Side-chain chemistry of a minibinder against a ribonuclease P protein

The site on this bacterial ribonuclease P protein component, from the candidate phyla, poses a mixed chemical problem. Nonpolar side chains on a helix and the neighboring strands lie among arginines, lysines and serines, so a binder has to cover a greasy surface while accommodating charges and hydroxyls.

Target sequence: MLARQYRLKSSRDISRVFRTGRFGRSDSLLVKAAPNHLAYSRAVVVVSKKVDKRAVVRNRNRRRLVAELNKRWQTVRPGYDIVITVRADLAETDLAELQQQLSRSLAKAQVIAED

Starting binder, 72 residues: MTILEHFQRQRGEATTLAEMALALEFFSAPISAVEYLQENGLDEDPYSDAEMAKIKAVYQALEDEYNRKKNQ

Predicted structure:
């Protein structure tokens, strides 16, 4: 789980990210990111209700992605607010593919370095 | 510009079914994020119920238009 200071918790900030942000999209993920005015980045991970209407299923998907984001948080550029949406069920996505989709989506949103 | 104004502009620009579907996805993502924060008591700067209703109404209007066009 991300440390409290790295959690994006404001509807107004989320709206700003979607209004002004860059995006990166993969089969399972949509990432939107916009500069903030802080020395560090913040993120929120959510699962679309189109994936499943049941909260328990959405929370399982969310926790899986949060774990992968937390493992790589040090590679994320500081100074961004980031919204990561799970847009497809991750049940058939193995760990290596999930890590790859997360890397590609973050890179396309310009919040990690490409190489 | 507000998120509502942003959505209304994007709705006006989406003319094909493919463009409408993409816009619906970009509208639904922030709504899902806001709902997650609200449902879990995590939202430190929430929209009012009235503001959320307006945001969702723009989404619903585009979805209705998409469905009408799809059924032609």

The binder lays its second helix across the site, with further contacts from its first helix, the loop after the second, and its third helix. All structures and binding outcomes here are computational estimates, and none has been measured. Each candidate is made from the current lead, initially the starting binder.

The first candidate combines I3R and S32T. Binder Ile3, in the first helix, rests against target Ser15 and Arg19, while Ser32, in the second, grazes target Val46, Ser48 and Lys49. The computed result is much weaker binding. Thr32 meets target Val46, but Arg3 finds no lasting partner, and binder Met1 loses its backbone hydrogen bond to target Arg19. A positive charge beside that arginine is a plausible cause, though the two substitutions are not separated.

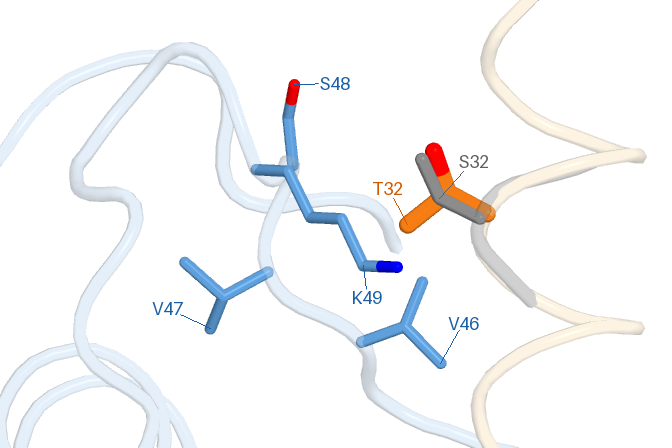
S32T near target Val46, Ser48 and Lys49, with the old side chain gray, the new one orange and target residues blue. In every panel, a dashed line is a polar contact in that particular model; the description keeps to bonds found in a majority of the models.

P30V replaces a second-helix proline that touches target Phe18. This candidate is predicted to bind more tightly and becomes the current lead. Val30 keeps the contact, while binder Phe26 also reaches target Phe18 and binder Glu25 reaches target Leu30. Proline lacks the amide hydrogen used in helical hydrogen bonding, so removing it may let the helix seat better.

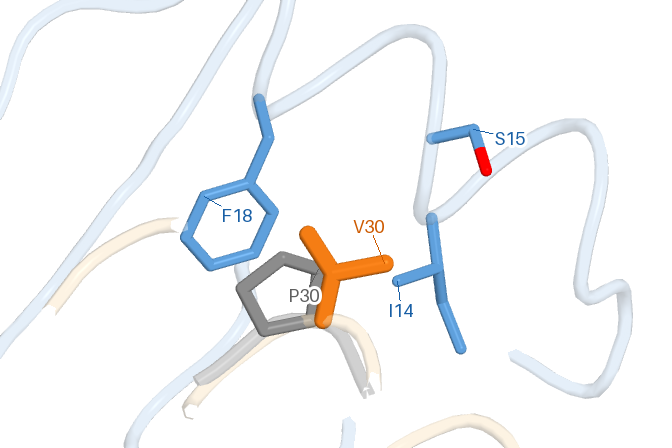
P30V beside target Ile14, Ser15 and Phe18.

E25W, L37Y and E44W come together. Binder Glu25 forms salt bridges with target Arg25 and Arg87, Leu37 lies against target Lys9, Ser10 and Ile14, and loop residue Glu44 pairs its backbone with that of target Lys9. The predicted verdict is greatly worsened binding. No reliable bound arrangement emerges, so new contacts cannot be assigned. Three bulky rings and the loss of two acids may be more than this basic surface accommodates.

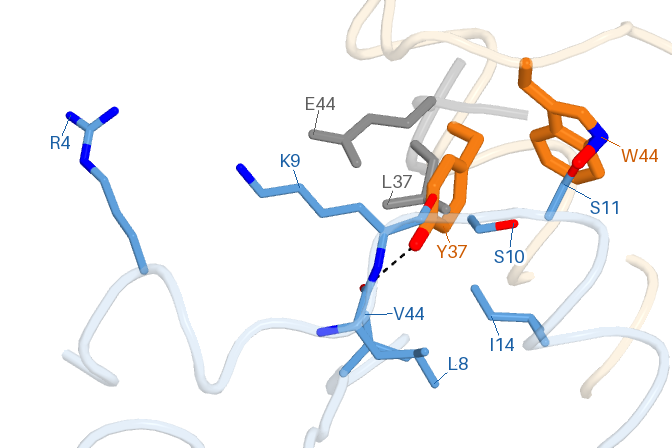
L37Y and E44W with target Leu8, Lys9, Ser10 and Ile14.

E25P alone changes the second-helix glutamate that bridges target Arg25 and Arg87 and touches target Leu30. Following this substitution, the modelled complex is less stable. Pro25 merely leans on target Arg87. The lost charge pairing probably matters, although proline may also disturb the helix.

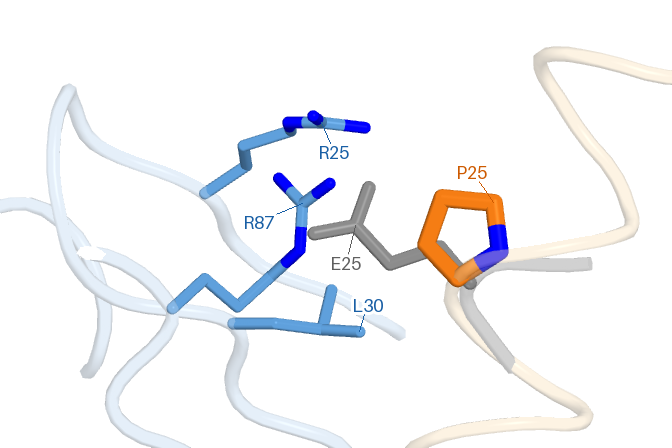
E25P among target Arg25, Leu30 and Arg87.

The next candidate carries D43Q, Y59L and E63A. Binder Asp43, in the loop, hydrogen bonds to the backbone and side chain of target Ser11, while Tyr59 and Glu63, in the third helix, hold target Lys50 by a hydrogen bond and a salt bridge. Compared with the current lead, it produces far looser predicted binding. Gln43 still bonds to target Ser11, and the loop gains backbone bonds there, but both links to Lys50 vanish and binder Leu37 leaves target Ser10 and Ile14. Either loss could contribute.

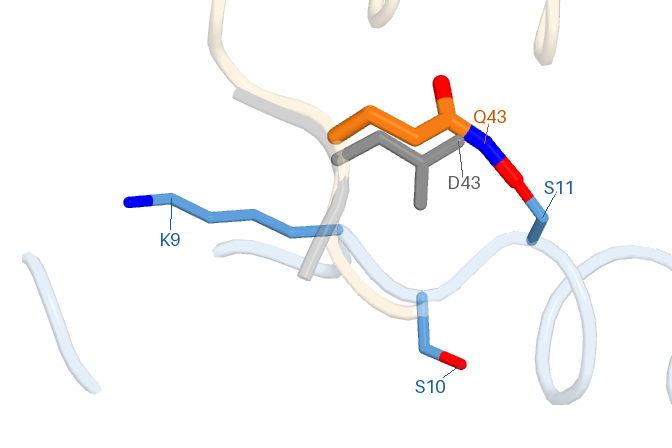
D43Q beside target Lys9, Ser10 and Ser11.

S28R and V30N alter the second helix, where Ser28 skims target Ser48 and Val30 touches target Phe18. Predicted binding is about level with the current lead, which is retained. Asn30 adds a hydrogen bond to target Ser15, while Arg28 sits against the like charge of target Lys50, which loses its bond to binder Tyr59. A gain and a penalty may cancel, or both may be small.

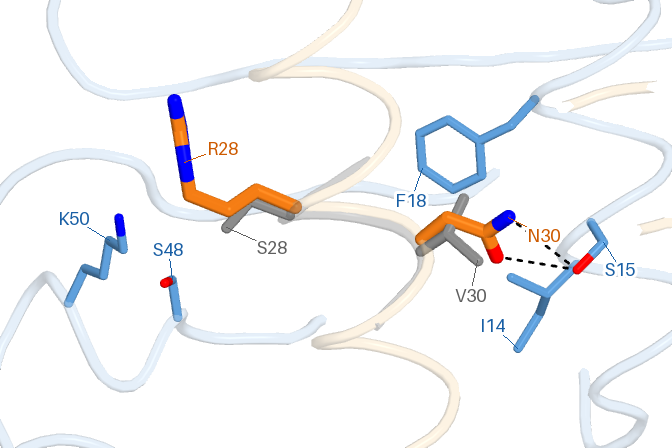
V30N and S28R with target Ser15, Phe18, Ser48 and Lys50.

F26L replaces a second-helix ring lying against target Phe23, Leu30 and Lys32. Computed binding is essentially unaltered, and the substitution is not adopted here. Leu26 gives up target Lys32 but, like the ring, touches target Phe18, Phe23 and Leu30, suggesting that this patch needs nonpolar contact without requiring an aromatic partner.

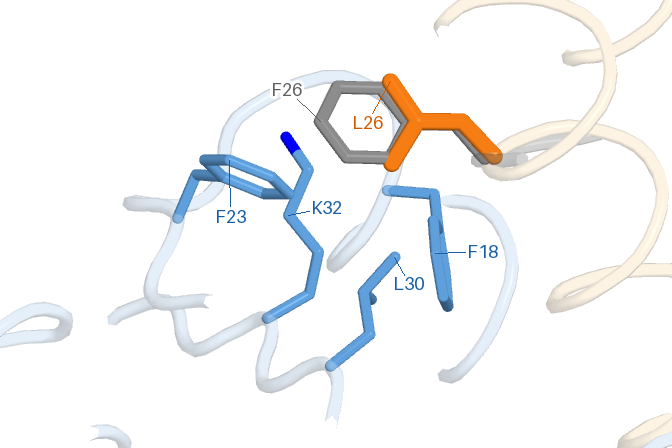
F26L among target Phe18, Phe23, Leu30 and Lys32.

V30F and E35D change the binder valine on target Phe18 and a second-helix glutamate paired with target Lys49. The candidate is predicted to hold the target more tightly, and both substitutions are carried forward. Phe30 spans target Ile14, Ser15 and Phe18, and Asp35 keeps the salt bridge. Target Phe18 loses binder Phe26 but gains contact with binder Phe7 and a backbone hydrogen bond from binder His6. Broader coverage by the new ring is the likelier explanation, though it is not tested alone.

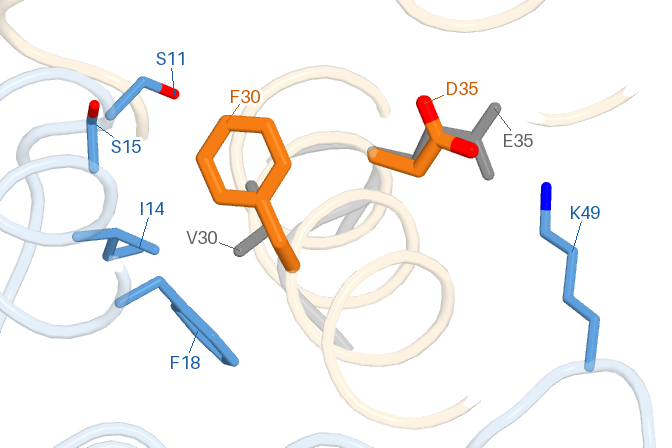
V30F and E35D with target Ile14, Ser15, Phe18 and Lys49.

F30Y and Y36E modify that ring and binder Tyr36, which lies farther along the helix against target Val44, Val46 and Arg62. In the prediction, binding worsens sharply. Tyr30 retains its contacts and hydrogen bonds to target Ser15, while Glu36 forms a salt bridge with target Arg62 but no longer covers Val44. The new polar links may not repay the lost aromatic cover, or the cost of drawing a hydroxyl and a carboxylate out of water.

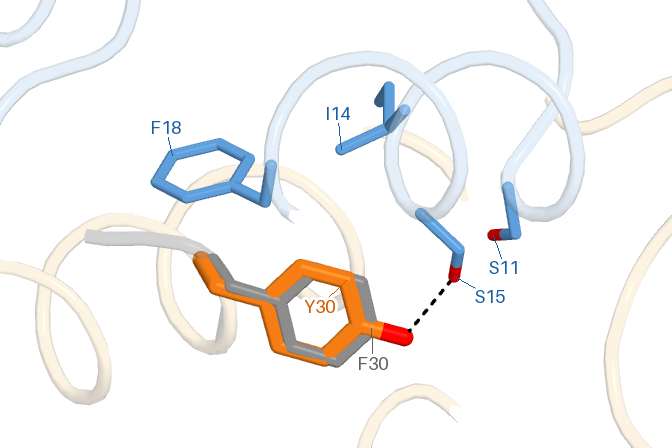
F30Y beside target Ser11, Ile14, Ser15 and Phe18.

I3V, F7Y and P46L follow. Binder Ile3 contacts target Ser15 and Arg19, Phe7 contacts target Phe18, and loop residue Pro46 just brushes target Ser11. After these substitutions, the complex is expected to be much less stable. Leu46 gains a backbone hydrogen bond to target Arg12, but Val3 and Tyr7 hardly reach the target, and binder His6 loses its bond to target Phe18. The first helix appears to loosen its grip, although a change in the loop could share the blame.

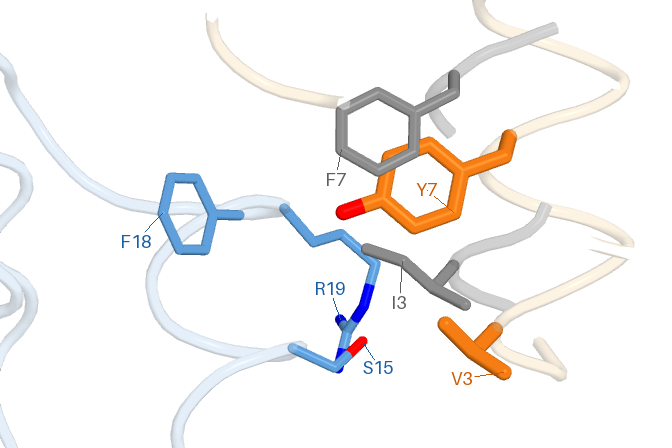
I3V and F7Y near target Ser15, Phe18 and Arg19.

Another candidate joins R11Y, F26L and V34S. Binder Arg11 has no persistent target contact, Phe26 touches target Phe23, Leu30 and Lys32, and Val34 rests on target Ser11. Against the current lead, the set produces tighter predicted binding and takes its place. Ser34 hydrogen bonds to target Ser11, Leu26 trades target Phe23 for Phe18, and binder Leu22 takes over Phe23. Binder Asp45 gains a backbone bond to target Arg12, while Tyr11 stays off the interface. Since F26L alone was neutral on an earlier lead, the serine pairing is an attractive but unproven explanation.

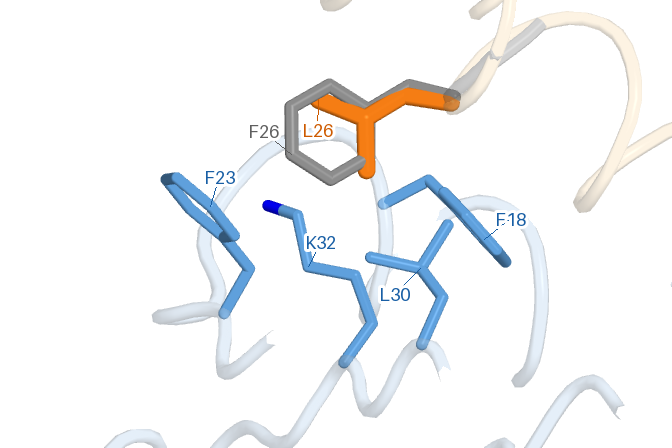
F26L with target Phe18, Phe23, Leu30 and Lys32.

D45Q and E51W remove two binder acids at target Arg12, where Asp45 makes its backbone bond and third-helix Glu51 makes a salt bridge. Predicted binding stays flat, and the current lead stands. Gln45 still touches target Arg12 and hydrogen bonds to target Ser10, while Trp51 has no stable contact. The lost bonds seem either dispensable or offset by the new one.

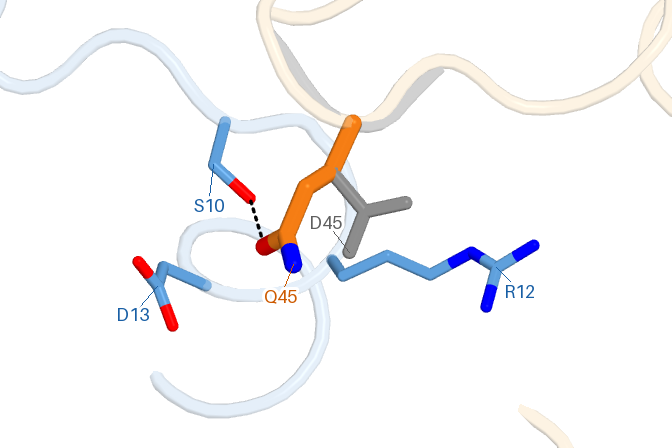
D45Q beside target Ser10, Arg12 and Asp13.

I3N, E25L and A33M are tried together. Binder Ile3 touches target Ser15, Glu25 bridges target Arg25 and Arg87, and Ala33 sits against target Ile14 and Val46. The computation gives much weaker binding. Asn3 hydrogen bonds to target Ser15, and Leu25 keeps contact with target Arg87 but forms no salt bridges. Met33 extends to target Val44, Val45 and Val83, while binder Tyr36 loses Val44. Lost charge pairing, crowding by methionine or a polar residue at position 3 could each outweigh the added contacts.

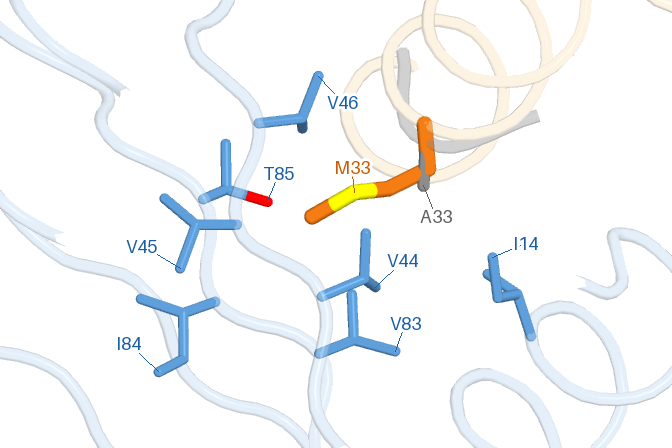
A33M among target Ile14, Val44, Val45, Val46 and Val83.

L37A and Y59H replace the binder leucine on target Lys9, Ser10 and Ile14 and the tyrosine bonded to target Lys50. This candidate is predicted to bind more loosely. Ala37 scarcely reaches the target, and His59 makes no lasting contact. Binder Glu44 also loses its backbone bond to target Lys9, and binder Glu39 its salt bridge to target Lys49. Leucine may brace the junction of helix and loop, but its loss cannot be separated from that of the tyrosine.

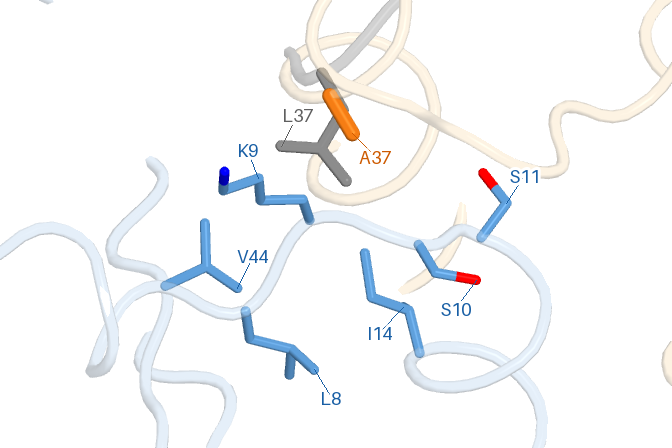
L37A near target Lys9, Ser10, Ile14 and Val44.

I3Y and H6Y change the first helix, where Ile3 touches target Ser15, and His6 lies on target Arg19 and bonds to the backbone of target Phe18. The modelled verdict is worsened binding. Both tyrosines keep the side-chain contacts, but the hydrogen bond disappears, probably because tyrosine cannot place a donor where histidine does. Extra bulk at position 3 may also count.

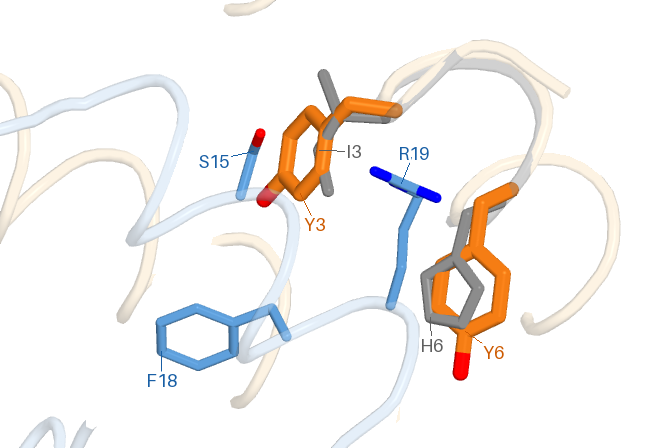
H6Y and I3Y beside target Ser15, Phe18 and Arg19.

D43L replaces the loop aspartate that hydrogen bonds to target Ser11. With it, the predicted complex is about equally stable, and the current lead is kept. Leu43 lies against target Ser10 and Ser11. Binder Ser34 also loses its bond to Ser11, while binder Asp45 gains one to Ser10. The loop apparently compensates, which suggests that losing aspartate does not by itself explain the earlier D43Q combination.

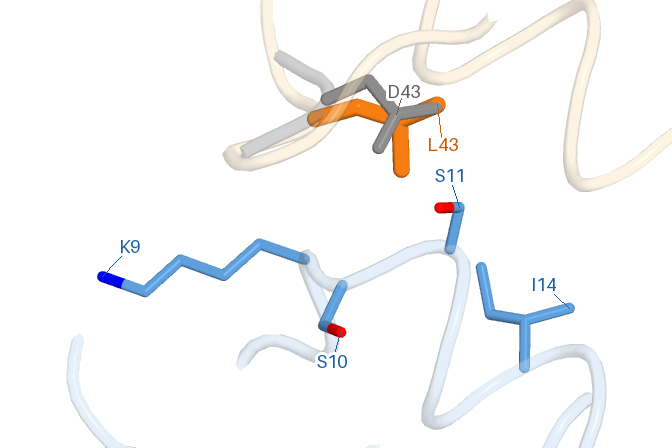
D43L with target Lys9, Ser10, Ser11 and Ile14.

E25K, L26E and D43E alter the binder glutamate between target Arg25 and Arg87, the leucine on target Phe18, Leu30 and Lys32, and the aspartate at target Ser11. Relative to the current lead, they produce looser computed binding. Lys25 puts a positive charge near target Arg25. Glu26 pairs with target Lys32 but abandons the nonpolar patch, and Glu43 keeps a bond to target Ser11. Charge repulsion and lost hydrophobic cover are both likely contributors.

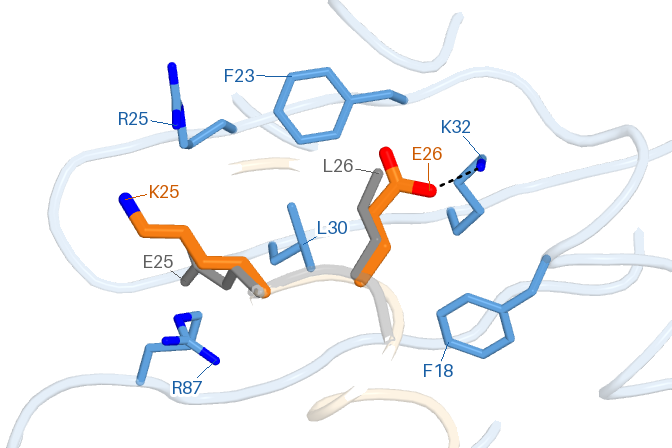
L26E and E25K among target Phe18, Arg25, Leu30, Lys32 and Arg87.

E51Q neutralizes the third-helix glutamate paired with target Arg12. Expected binding is flat against the current lead, which stays. Gln51 only grazes the arginine. Together with the candidate containing E51W, this suggests that the salt bridge adds little, perhaps because water competes for both charges.

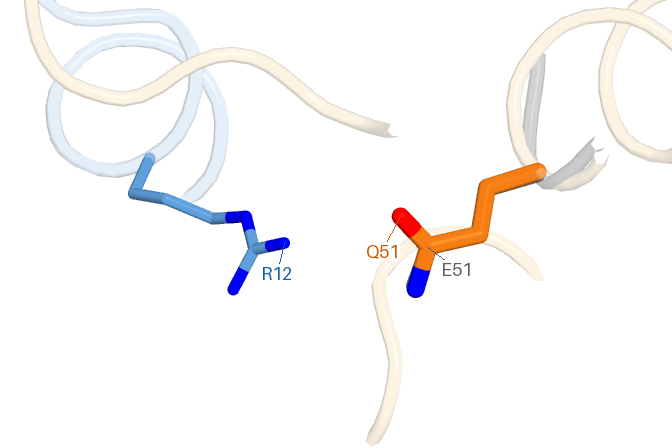
E51Q beside target Arg12.

L42E changes a loop leucine that lightly brushes target Lys9. Computed binding is practically unchanged, and the substitution is left out. Glu42 likewise only brushes the lysine, while binder Glu39 loses its salt bridge to target Lys49 for no evident reason. Simply placing an acid near a base seems insufficient.

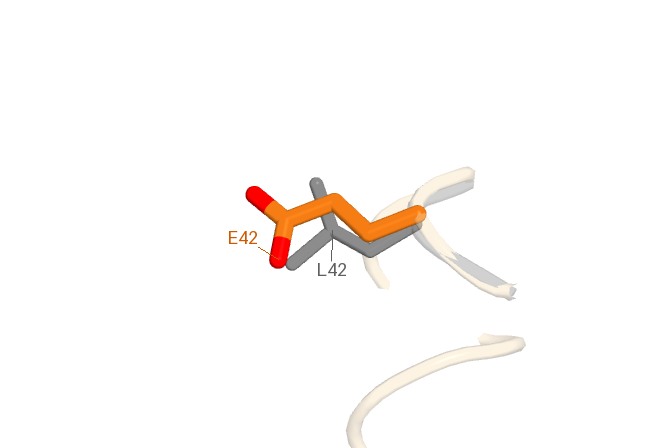
L42E in the binder, with no target residue close enough to be drawn.

The best design is the lead formed by R11Y, F26L and V34S. It differs from the start by R11Y, F26L, P30F (by way of valine), V34S and E35D, and is predicted to bind far better, with a confidently modelled interface.

Final sequence: MTILEHFQRQYGEATTLAEMALALELFSAFISASDYLQENGLDEDPYSDAEMAKIKAVYQALEDEYNRKKNQ

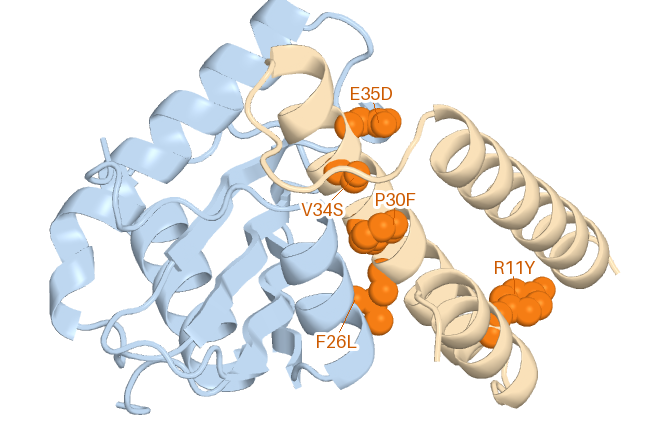
The whole final complex, with the target pale blue, the binder pale orange and side chains that differ from the start as orange spheres.

The predictions favor a binder whose second helix covers the target's nonpolar surface. That means phenylalanine at binder position 30 over target Ile14 and Phe18, leucine or phenylalanine at 26 against target Leu30, Tyr36 across target Val44, Val46 and Arg62, and Leu37 beside target Lys9 and Ile14. They also favor keeping a small Ala33 and the first-helix residues Ile3, His6 and Phe7. Much of this evidence comes from combined substitutions, so individual contributions remain uncertain.

Among polar positions, the predictions most consistently favor binder Glu25 between target Arg25 and Arg87. Ser34 at target Ser11, and Tyr59 and Glu63 at target Lys50, have less direct support, while binder positions 42, 43, 45 and 51 each tolerate some change. The predictions disfavor proline at binder position 25 or 30, losing the acid at 25, and combinations that put charge at 3, 26 or 36 or resize Leu37. On this target, a new salt bridge does not appear to repay the nonpolar cover given up to make it.